Mutating a helical minibinder against a Bacillaceae inositol-phosphate phosphatase

The starting design is a 69-residue minibinder whose two helices lie against a mostly helical patch of an inositol-phosphate phosphatase from Bacillaceae. All structures and binding changes here are computed predictions, and none has been checked by experiment.

Target sequence: MTLETNWNQIYEDAKGWIREAGEEIIASFTTSFAIDTKSNPNDLVTDIDKETEKFFIERIKKIYPSHRIMGEEGFGDQVEDLSGVIWFLDPIDGTMNFVHQQTNFAISIGIYEDGVGKAAFIYDVTKDELYHCSKGTGLYLNNEKLKPLEPVKLSESLLAINATWVTENHRIDPRTFSPLLKKIRGTRSYGSAAIEMAYVAAGRLDGYVSLRLAPWDFAAGKLLIEEAGGVCTTVDNKPINLLDKNTIFVGNETFHSQVQKDYIQPALDQNYYLKTPSTK

Starting binder sequence: MWFSRLSREDRERLMRIVAAIAKPITKYLKKQLRRNPGNPAARRFIFRILLLVWQAIFRFYRRMQRARR

Predicted starting complex, target first:
Amino acid sequence: MTLETNWNQIYEDAKGWIREAGEEIIASFTTSFAIDTKSNPNDLVTDIDKETEKFFIERIKKIYPSHRIMGEEGFGDQVEDLSGVIWFLDPIDGTMNFVHQQTNFAISIGIYEDGVGKAAFIYDVTKDELYHCSKGTGLYLNNEKLKPLEPVKLSESLLAINATWVTENHRIDPRTFSPLLKKIRGTRSYGSAAIEMAYVAAGRLDGYVSLRLAPWDFAAGKLLIEEAGGVCTTVDNKPINLLDKNTIFVGNETFHSQVQKDYIQPALDQNYYLKTPSTK
Amino acid sequence: MWFSRLSREDRERLMRIVAAIAKPITKYLKKQLRRNPGNPAARRFIFRILLLVWQAIFRFYRRMQRARR
């Protein structure tokens, strides 16, 4: 017996709210910047980020008071289990891009019920590109239904990976991925996990790696990629934990399988280090 | 006169003028977004105009910050 729920209504509400939030981000930054020449961009983005999280919390709690919210800025709920409906919010993913470039940032919303993804949204605000899905209905960019991902050759693949992970660092031996970079077509790094994951879901990238992401960074992208037929795991090929920070490797199924088999697993077998960000 | 090499003081004055022009335009566009809740096409059109205003302000600001003195 269910007390709700019209997942179509939740999906339509979130879709409308994310576009409205994007409009408000642009309007608020434009107004504040144009009026207050003494403010620096870092202070403005911090305020906008917090106000955007509050924008969603107010609307969600008004209509869906039993839903819980896990947000980056911490104005939501203390979420310690996956029961019920949980909204994973990142109000502005790519805040450094917001500050330095005024582009390549996104709003990210993942909505899960009892740990199962039901709706996801990534809004690339300045490009007016909304990536969205309701589970089982396909992946959309704005009003266009996107095709499922197709097999890809490694030599023709694009991987999103920050240069940090192929240079000396404390989380992963760079020799894990550095040989792979000689075999693929190229790498990208956009500075926004949400945008990079949306691009994987859309087939604009074939994989994405990060050694530390929080649930609000990956929850939306995870569902979008899965809806597209992609695969989402930790770097060491384990299930992603929605309640904790993870290493993240997501991608086209053929790319993901081949990289795990030919690069990641052999590196782990040779005791190349991989530090997990799990609190346990 | 359209010469782009302004002193720091002249750049700051010009930026204040641009801000004074941009503020009412942005407030008007924001009002139009609020007045069109049931018309998605109108909201998208108005939002594209707001993005153009922002991009123009940003490009102008970057040029003024990079200008000599």
């Amino acid at each position: 017996m269910t007390l709700e729920t019209n997942w179509n209504q939740i999906y339509e509400d979130a879709k409308g709210w994310i576009r409205e939030a994007g409009e408000e981000i642009i309007a608020s930054f434009t107004t504040s910047f144009a009026i207050d020449t003494k403010s620096n961009p870092n202070d403005l983005v911090t305020d906008i980020d917090k106000e955007t999280e509050k924008f969603f919390i107010e609307r969600i709690k008004k209509i869906y008071p039993s839903h819980r919210i896990m947000g980056e800025e911490g104005f939501g709920d203390q979420v310690e289990d996956l029961s019920g409906v949980i909204w994973f919010l990142d109000p502005i993913d790519g805040t450094m891009n917001f500050v330095h470039q005024q582009t390549n940032f996104a709003i990210s919303i993942g909505i899960y019920e009892d740990g199962v993804g039901k709706a996801a949204f990534i809004y690339d605000v300045t490009k007016d590109e909304l990536y969205h899905c309701s589970k089982g209905t396909g992946l959309y960019l704005n009003n266009e239904k996107l095709k499922p991902l197709e097999p890809v050759k490694l030599s023709e693949s694009l991987l999103a990976i920050n240069a940090t992970w192929v240079t000396e660092n404390h989380r992963i031996d760079p020799r894990t991925f550095s040989p792979l970079l000689k075999k693929i077509r190229g790498t990208r790094s956009y500075g926004s996990a949400a945008i990079e994951m949306a691009y994987v879901a859309a087939g604009r990238l074939d994989g994405y790696v990060s050694l530390r992401l929080a649930p609000w960074d990956f929850a939306a992208g995870k569902l979008l990629i899965e809806e597209a037929g992609g695969v989402c795991t930790t770097v060491d090929n384990k299930p992603i934990n929605l309640l904790d920070k993870n290493t993240i490797f997501v991608g086209n199924e053929t790319f993901h399988s081949q990289v795990q088999k030919d690069y990641i697993q052999p590196a782990l077998d040779q005791n190349y280090y991989l530090k997990t960000p799990s609190t346990k | 006169m359209w010469f782009s090499r302004l002193s720091r003081e002249d750049r700051e004055r010009l930026m204040r003028i641009v801000a004074a022009i941009a503020k009412p335009i942005t407030k008007y566009l924001k009002k139009q977004l609020r007045r069109n809740p049931g018309n998605p096409a109108a909201r998208r059109f108005i939002f594209r105009i707001l993005l153009l205003v922002w991009q123009a302000i940003f490009r102008f600001y970057r040029r003024m910050q990079r200008a000599r003195r």

The binder's second helix lays Phe47, Leu50, Leu51 and Trp54 around target Ile26, then continues with Ile57 and Tyr61 on target Phe33 and Phe58 on target Gln102. From the first helix, Ala19, Thr26 and Leu33 touch the target between Glu23 and Ala34. Binder Lys30, Arg43 and Arg44 form salt bridges with target Glu24, Glu23 and Asp128, respectively. Each candidate is compared with the parent sequence, meaning the best design so far.

The first candidate is T26V, at a first-helix threonine that rests against target Ala27 and Thr30. Predicted affinity is higher, and this becomes the parent sequence. Val26 touches target Thr30, and binder Arg48 gains a salt bridge to target Asp128. Valine keeps threonine's branched shape with a methyl in place of the hydroxyl, which probably suits a partly buried position.

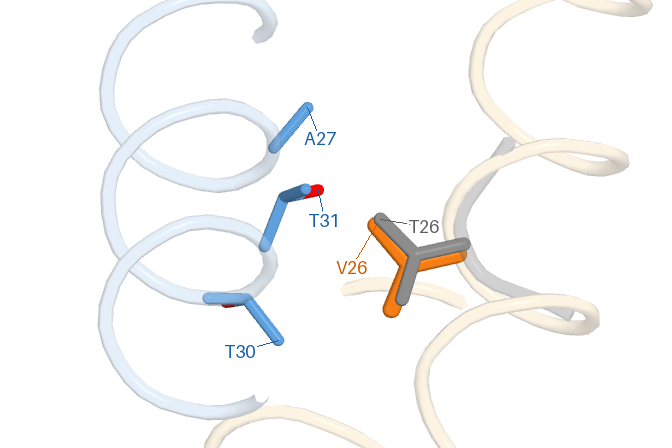
T26V beside target Ala27, Thr30 and Thr31, with the old side chain in gray, the new one in orange and target residues in blue. Only one of the repeated predictions is pictured each time, with dashes for its possible hydrogen bonds; a bond that most other predictions lack is treated as absent in the text.

M15N changes a first-helix methionine that lies against Thr37 in a target loop. Predicted affinity is essentially unchanged, so the parent sequence stays. Asn15 still reaches that threonine, suggesting that the contact does not need a long hydrophobic side chain.

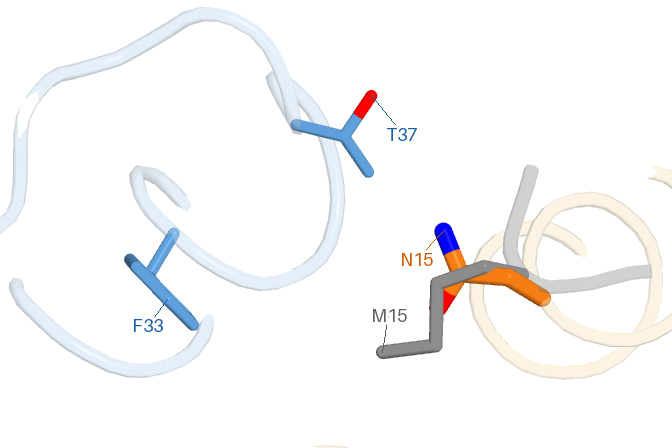
M15N with target Phe33 and Thr37.

L50V shortens a second-helix leucine in contact with target Ile26 and Ala27. This lowers predicted affinity, and leucine is kept. The variant cannot be placed reliably on the target, so its contacts are unknown. Valine has less reach and is a poorer helix former, and either could matter here.

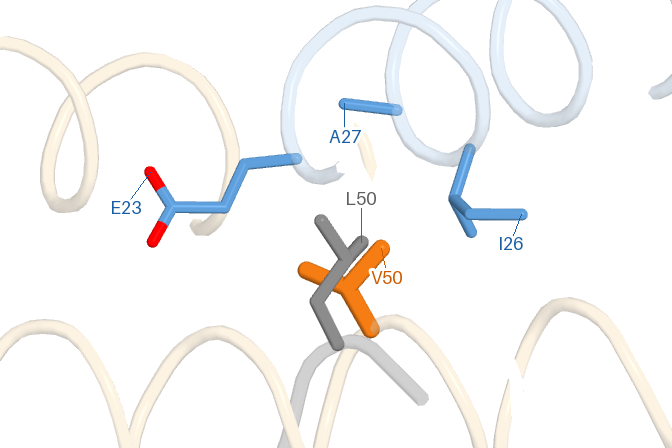
L50V near target Glu23, Ile26 and Ala27.

F47P/V53I alters two second-helix positions. Phe47 covers target Gly22, Glu23, Ile26 and Asp128, while Val53 has no consistent partner. Predicted affinity is far lower, and the pair is dropped. No dependable complex emerges. Proline is the likelier cause, since it removes the aromatic ring and breaks helical hydrogen bonding, but neither mutation is tested alone.

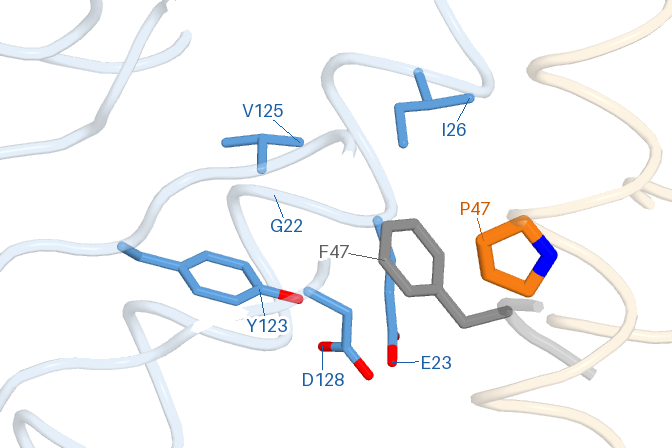
F47P among target Gly22, Glu23, Ile26, Val125 and Asp128.

In the first helix, E12S/L33Y replaces Glu12, which makes no lasting target contact, and Leu33, which leans on target Glu23. The candidate has lower predicted affinity and is set aside. Its binding orientation is uncertain. A tyrosine ring may fit poorly against the glutamate, although serine could also weaken the binder's helix.

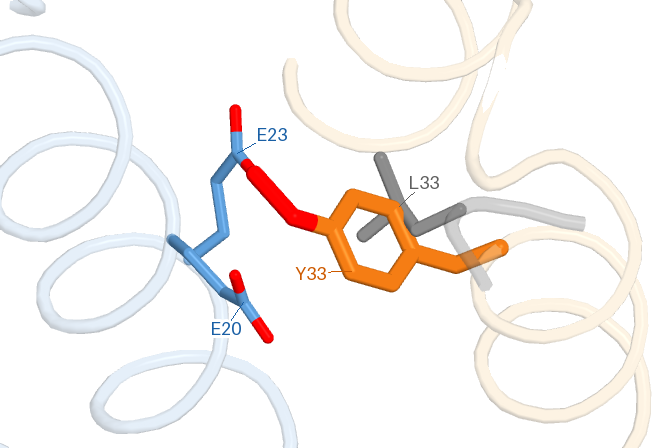
L33Y with target Glu20 and Glu23.

F47T/L50F/L51G changes three binder residues surrounding target Ile26. Phe47 also spans the target's Gly22, Glu23 and Asp128, Leu50 meets its Ala27, and Leu51 its Thr126. Predicted affinity falls far below that of the parent sequence, which stays. The model gives no trustworthy placement. Threonine and glycine probably strip away much of the hydrophobic cluster, and the added phenylalanine does not appear to make up for it.

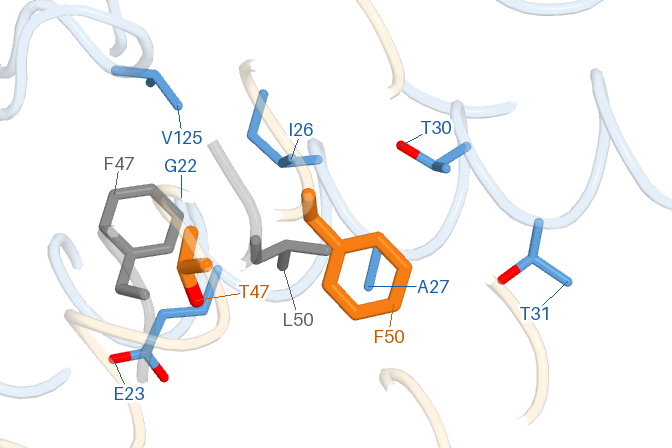
F47T and L50F near target Gly22, Glu23, Ile26, Ala27 and Thr30.

L50F/R62Y puts a ring in place of Leu50, over target Ile26 and Ala27, and another in place of second-helix Arg62, which hydrogen bonds to target Gln102. Predicted affinity is lower, and neither is retained. With no reliable structure to inspect, crowding at position 50 and loss of the arginine's hydrogen bond are both possible explanations.

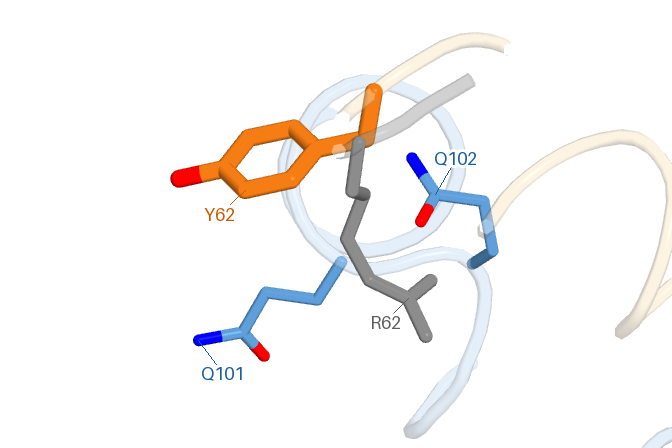
R62Y beside target Gln101 and Gln102.

F58Q replaces a second-helix phenylalanine that touches target Phe29 and Gln102 in the parent sequence. Predicted affinity stays about level, and the mutation is not adopted. Gln58 keeps only the Gln102 contact. Binder Arg44 also loses a salt bridge to target Glu23, and binder Trp54 loses touch with target Phe105. The ring at position 58 therefore seems dispensable, perhaps because glutamine is long enough to cover part of the same surface.

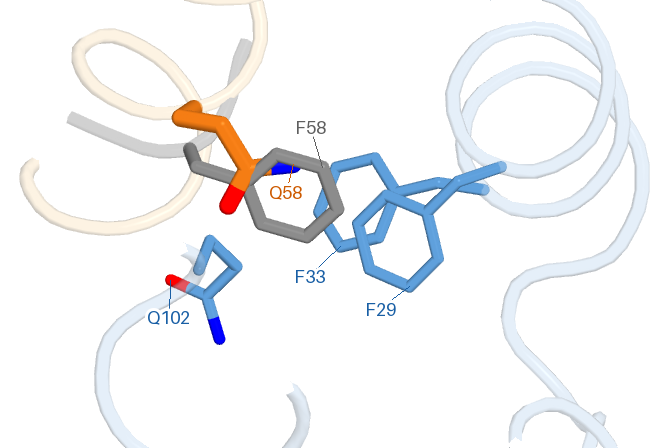
F58Q with target Phe29, Phe33 and Gln102.

L33F changes only the first-helix leucine that sits on target Glu23. Predicted affinity comes out lower, so Leu33 remains. The new ring still touches that glutamate, but binder Arg44 loses its contacts with target Arg19 and Glu23, and binder Trp54 its contact with target Phe105. F58Q shows similar losses without a penalty, so they do not clearly explain the result. Together with the earlier tyrosine candidate, this hints that an aromatic ring fits here less well than leucine.

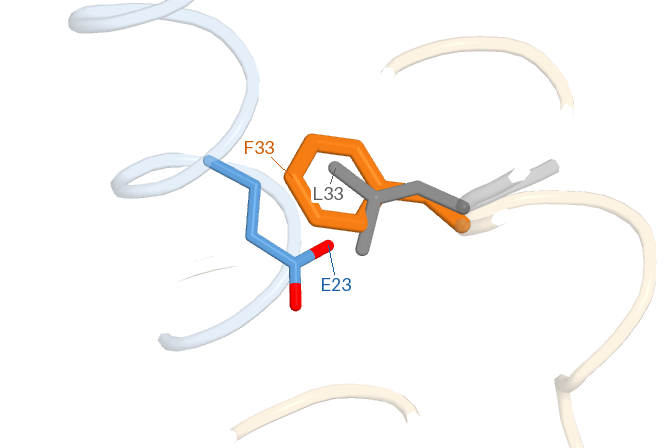
L33F beside target Glu23.

F47Q/Y61Q swaps two second-helix aromatics for glutamine: Phe47, on the target patch around Gly22 and Ile26, and Tyr61, on target Phe33. The result is much lower predicted affinity, and the parent sequence stands. No well-defined binding mode is found. Every candidate that removes Phe47 fares very poorly, which suggests that its flat ring suits the surface left open by the target's glycine, though other mutations always accompany the change.

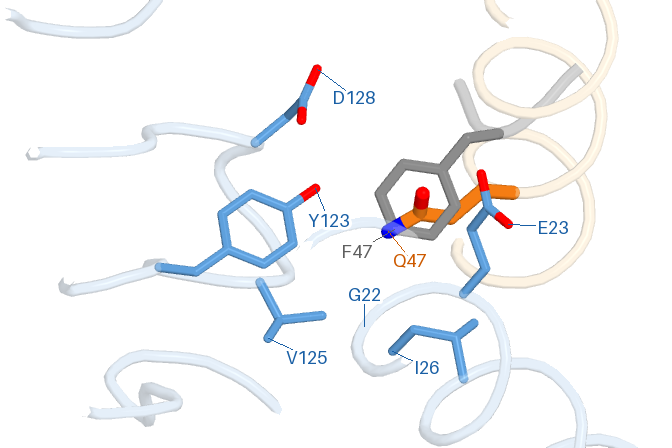
F47Q among target Gly22, Glu23, Ile26, Tyr123 and Asp128.

R48I/F58E/Y61I also lies in the second helix. Arg48 pairs with target Asp128, Phe58 touches target Phe29 and Gln102, and Tyr61 rests on target Phe33. Predicted affinity is far lower, and all three are discarded. The new contacts cannot be assigned with confidence. Removing a positive charge and adding a negative one may be unfavorable against this acidic site, and the loss of two rings could add to the cost.

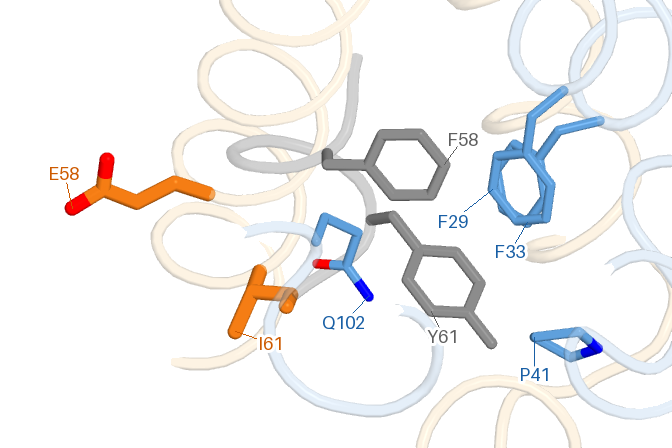
F58E and Y61I, with the variant laid onto the earlier design's pose, near target Phe29, Phe33, Pro41 and Gln102.

M15H/A22I/I57V involves both helices. Met15 touches target Thr37, Ala22 has no regular target contact, and Ile57 sits on target Phe33. Predicted affinity is far higher, and all three enter the parent sequence. His15 keeps the Thr37 contact and hydrogen bonds to the backbone of target Ala34 and Ile35. Ile22 reaches target Ala34, while Val57 fits against target Thr30, Phe33 and Ala34.

Elsewhere, binder Tyr61 and Met64 now touch target Thr37, and binder Gln65 hydrogen bonds to its backbone. Binder Ala19 leaves target Ala34, and binder Arg44 leaves target Arg19 and Glu23. The gain plausibly comes from a closer fit along the target from Phe33 to Thr37, but it cannot be assigned to one mutation.

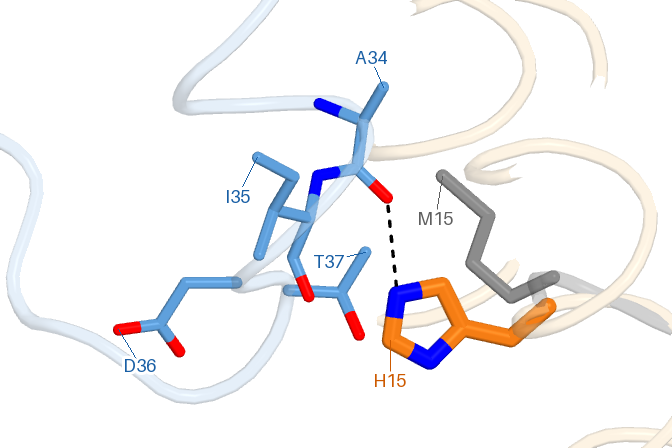
M15H, with the old binder laid onto the new pose, beside target Ala34, Ile35, Asp36 and Thr37.

L52R/Y61K adds two positive charges to the second helix. Leu52 has no stable target partner, while Tyr61 contacts target Phe33 and Thr37. The pair gives higher predicted affinity and is carried forward. Arg52 likewise makes no persistent contact, whereas Lys61 lies on target Phe33 and hydrogen bonds to the backbone of Phe33 and Asp36. Lysine may suit this spot because its carbon chain can cover a ring while its amine reaches carbonyls, though Arg52 could contribute through overall charge.

Other contacts shift too. Binder Phe47, Trp54 and Phe58 pick up target Val125, Phe105 and Phe29, respectively. Binder His15 loses its bond to target Ile35, Arg48 its bridge to target Asp128, and Val57 its contact with target Thr30.

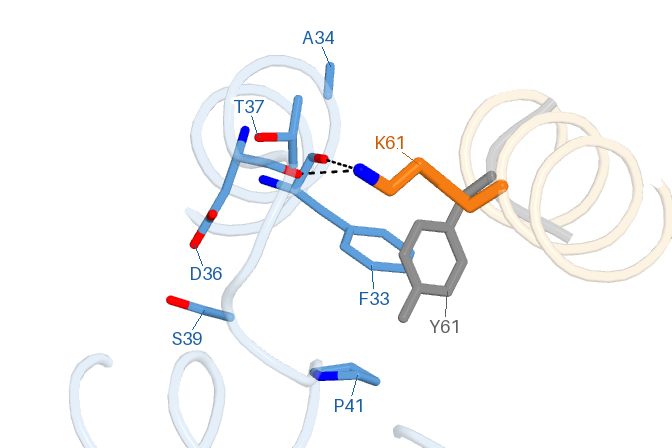
Y61K near target Phe33, Ala34, Asp36 and Thr37.

V53L/R62Y changes second-helix Val53, which only grazes target Thr30, and Arg62, the hydrogen bond partner of target Gln102. Predicted affinity is lower, leaving the parent sequence as it is. Leu53 makes fuller contact with that threonine, but Tyr62 finds no steady partner. The lost hydrogen bond may outweigh the added packing, consistent with the earlier candidate containing R62Y.

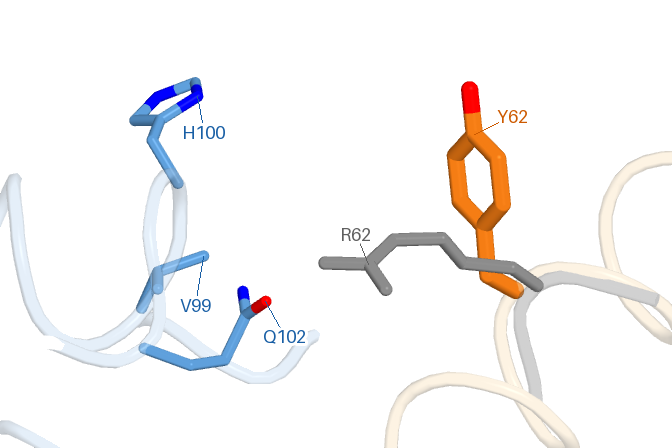
R62Y with target Val99, His100 and Gln102.

The best design overall is M15H/A22I/T26V/L52R/I57V/Y61K. Its predicted affinity is far higher than the starting design's, and its interface is modelled with confidence.

Final binder sequence: MWFSRLSREDRERLHRIVAAIIKPIVKYLKKQLRRNPGNPAARRFIFRILLRVWQAVFRFKRRMQRARR

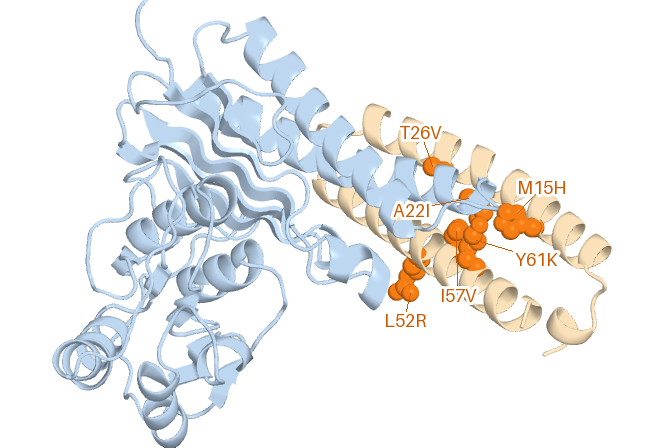
The whole final complex, with the target in pale blue, the binder in pale orange and side chains that differ from the start as orange spheres.

For this target, the predictions favor a hydrophobic core around target Ile26, built from an aromatic at binder position 47, leucines at 50 and 51, and Trp54. That tryptophan is never mutated, but it reaches across target Phe29, Phe98 and Phe105. Beside the core, they favor aliphatic binder residues: valine at 26, leucine at 33 and, as part of a combined change, isoleucine at 22 and valine at 57.

Around the rim, the favored design offers hydrogen bond donors, with Lys61 meeting the target backbone, Arg62 meeting target Gln102, and His15 beside target Thr37, although the histidine's backbone bonds do not persist in the final model. Binder Lys30 and Arg43 supply positive charge opposite target Glu24 and Glu23, and position 58 tolerates glutamine. The predictions argue against shortening Leu50 or putting a ring at binder position 33. With less certainty, because the mutations come in groups, they also disfavor proline, glycine or polar residues in the core, phenylalanine at 50, tyrosine at 62, and a more negative binding face.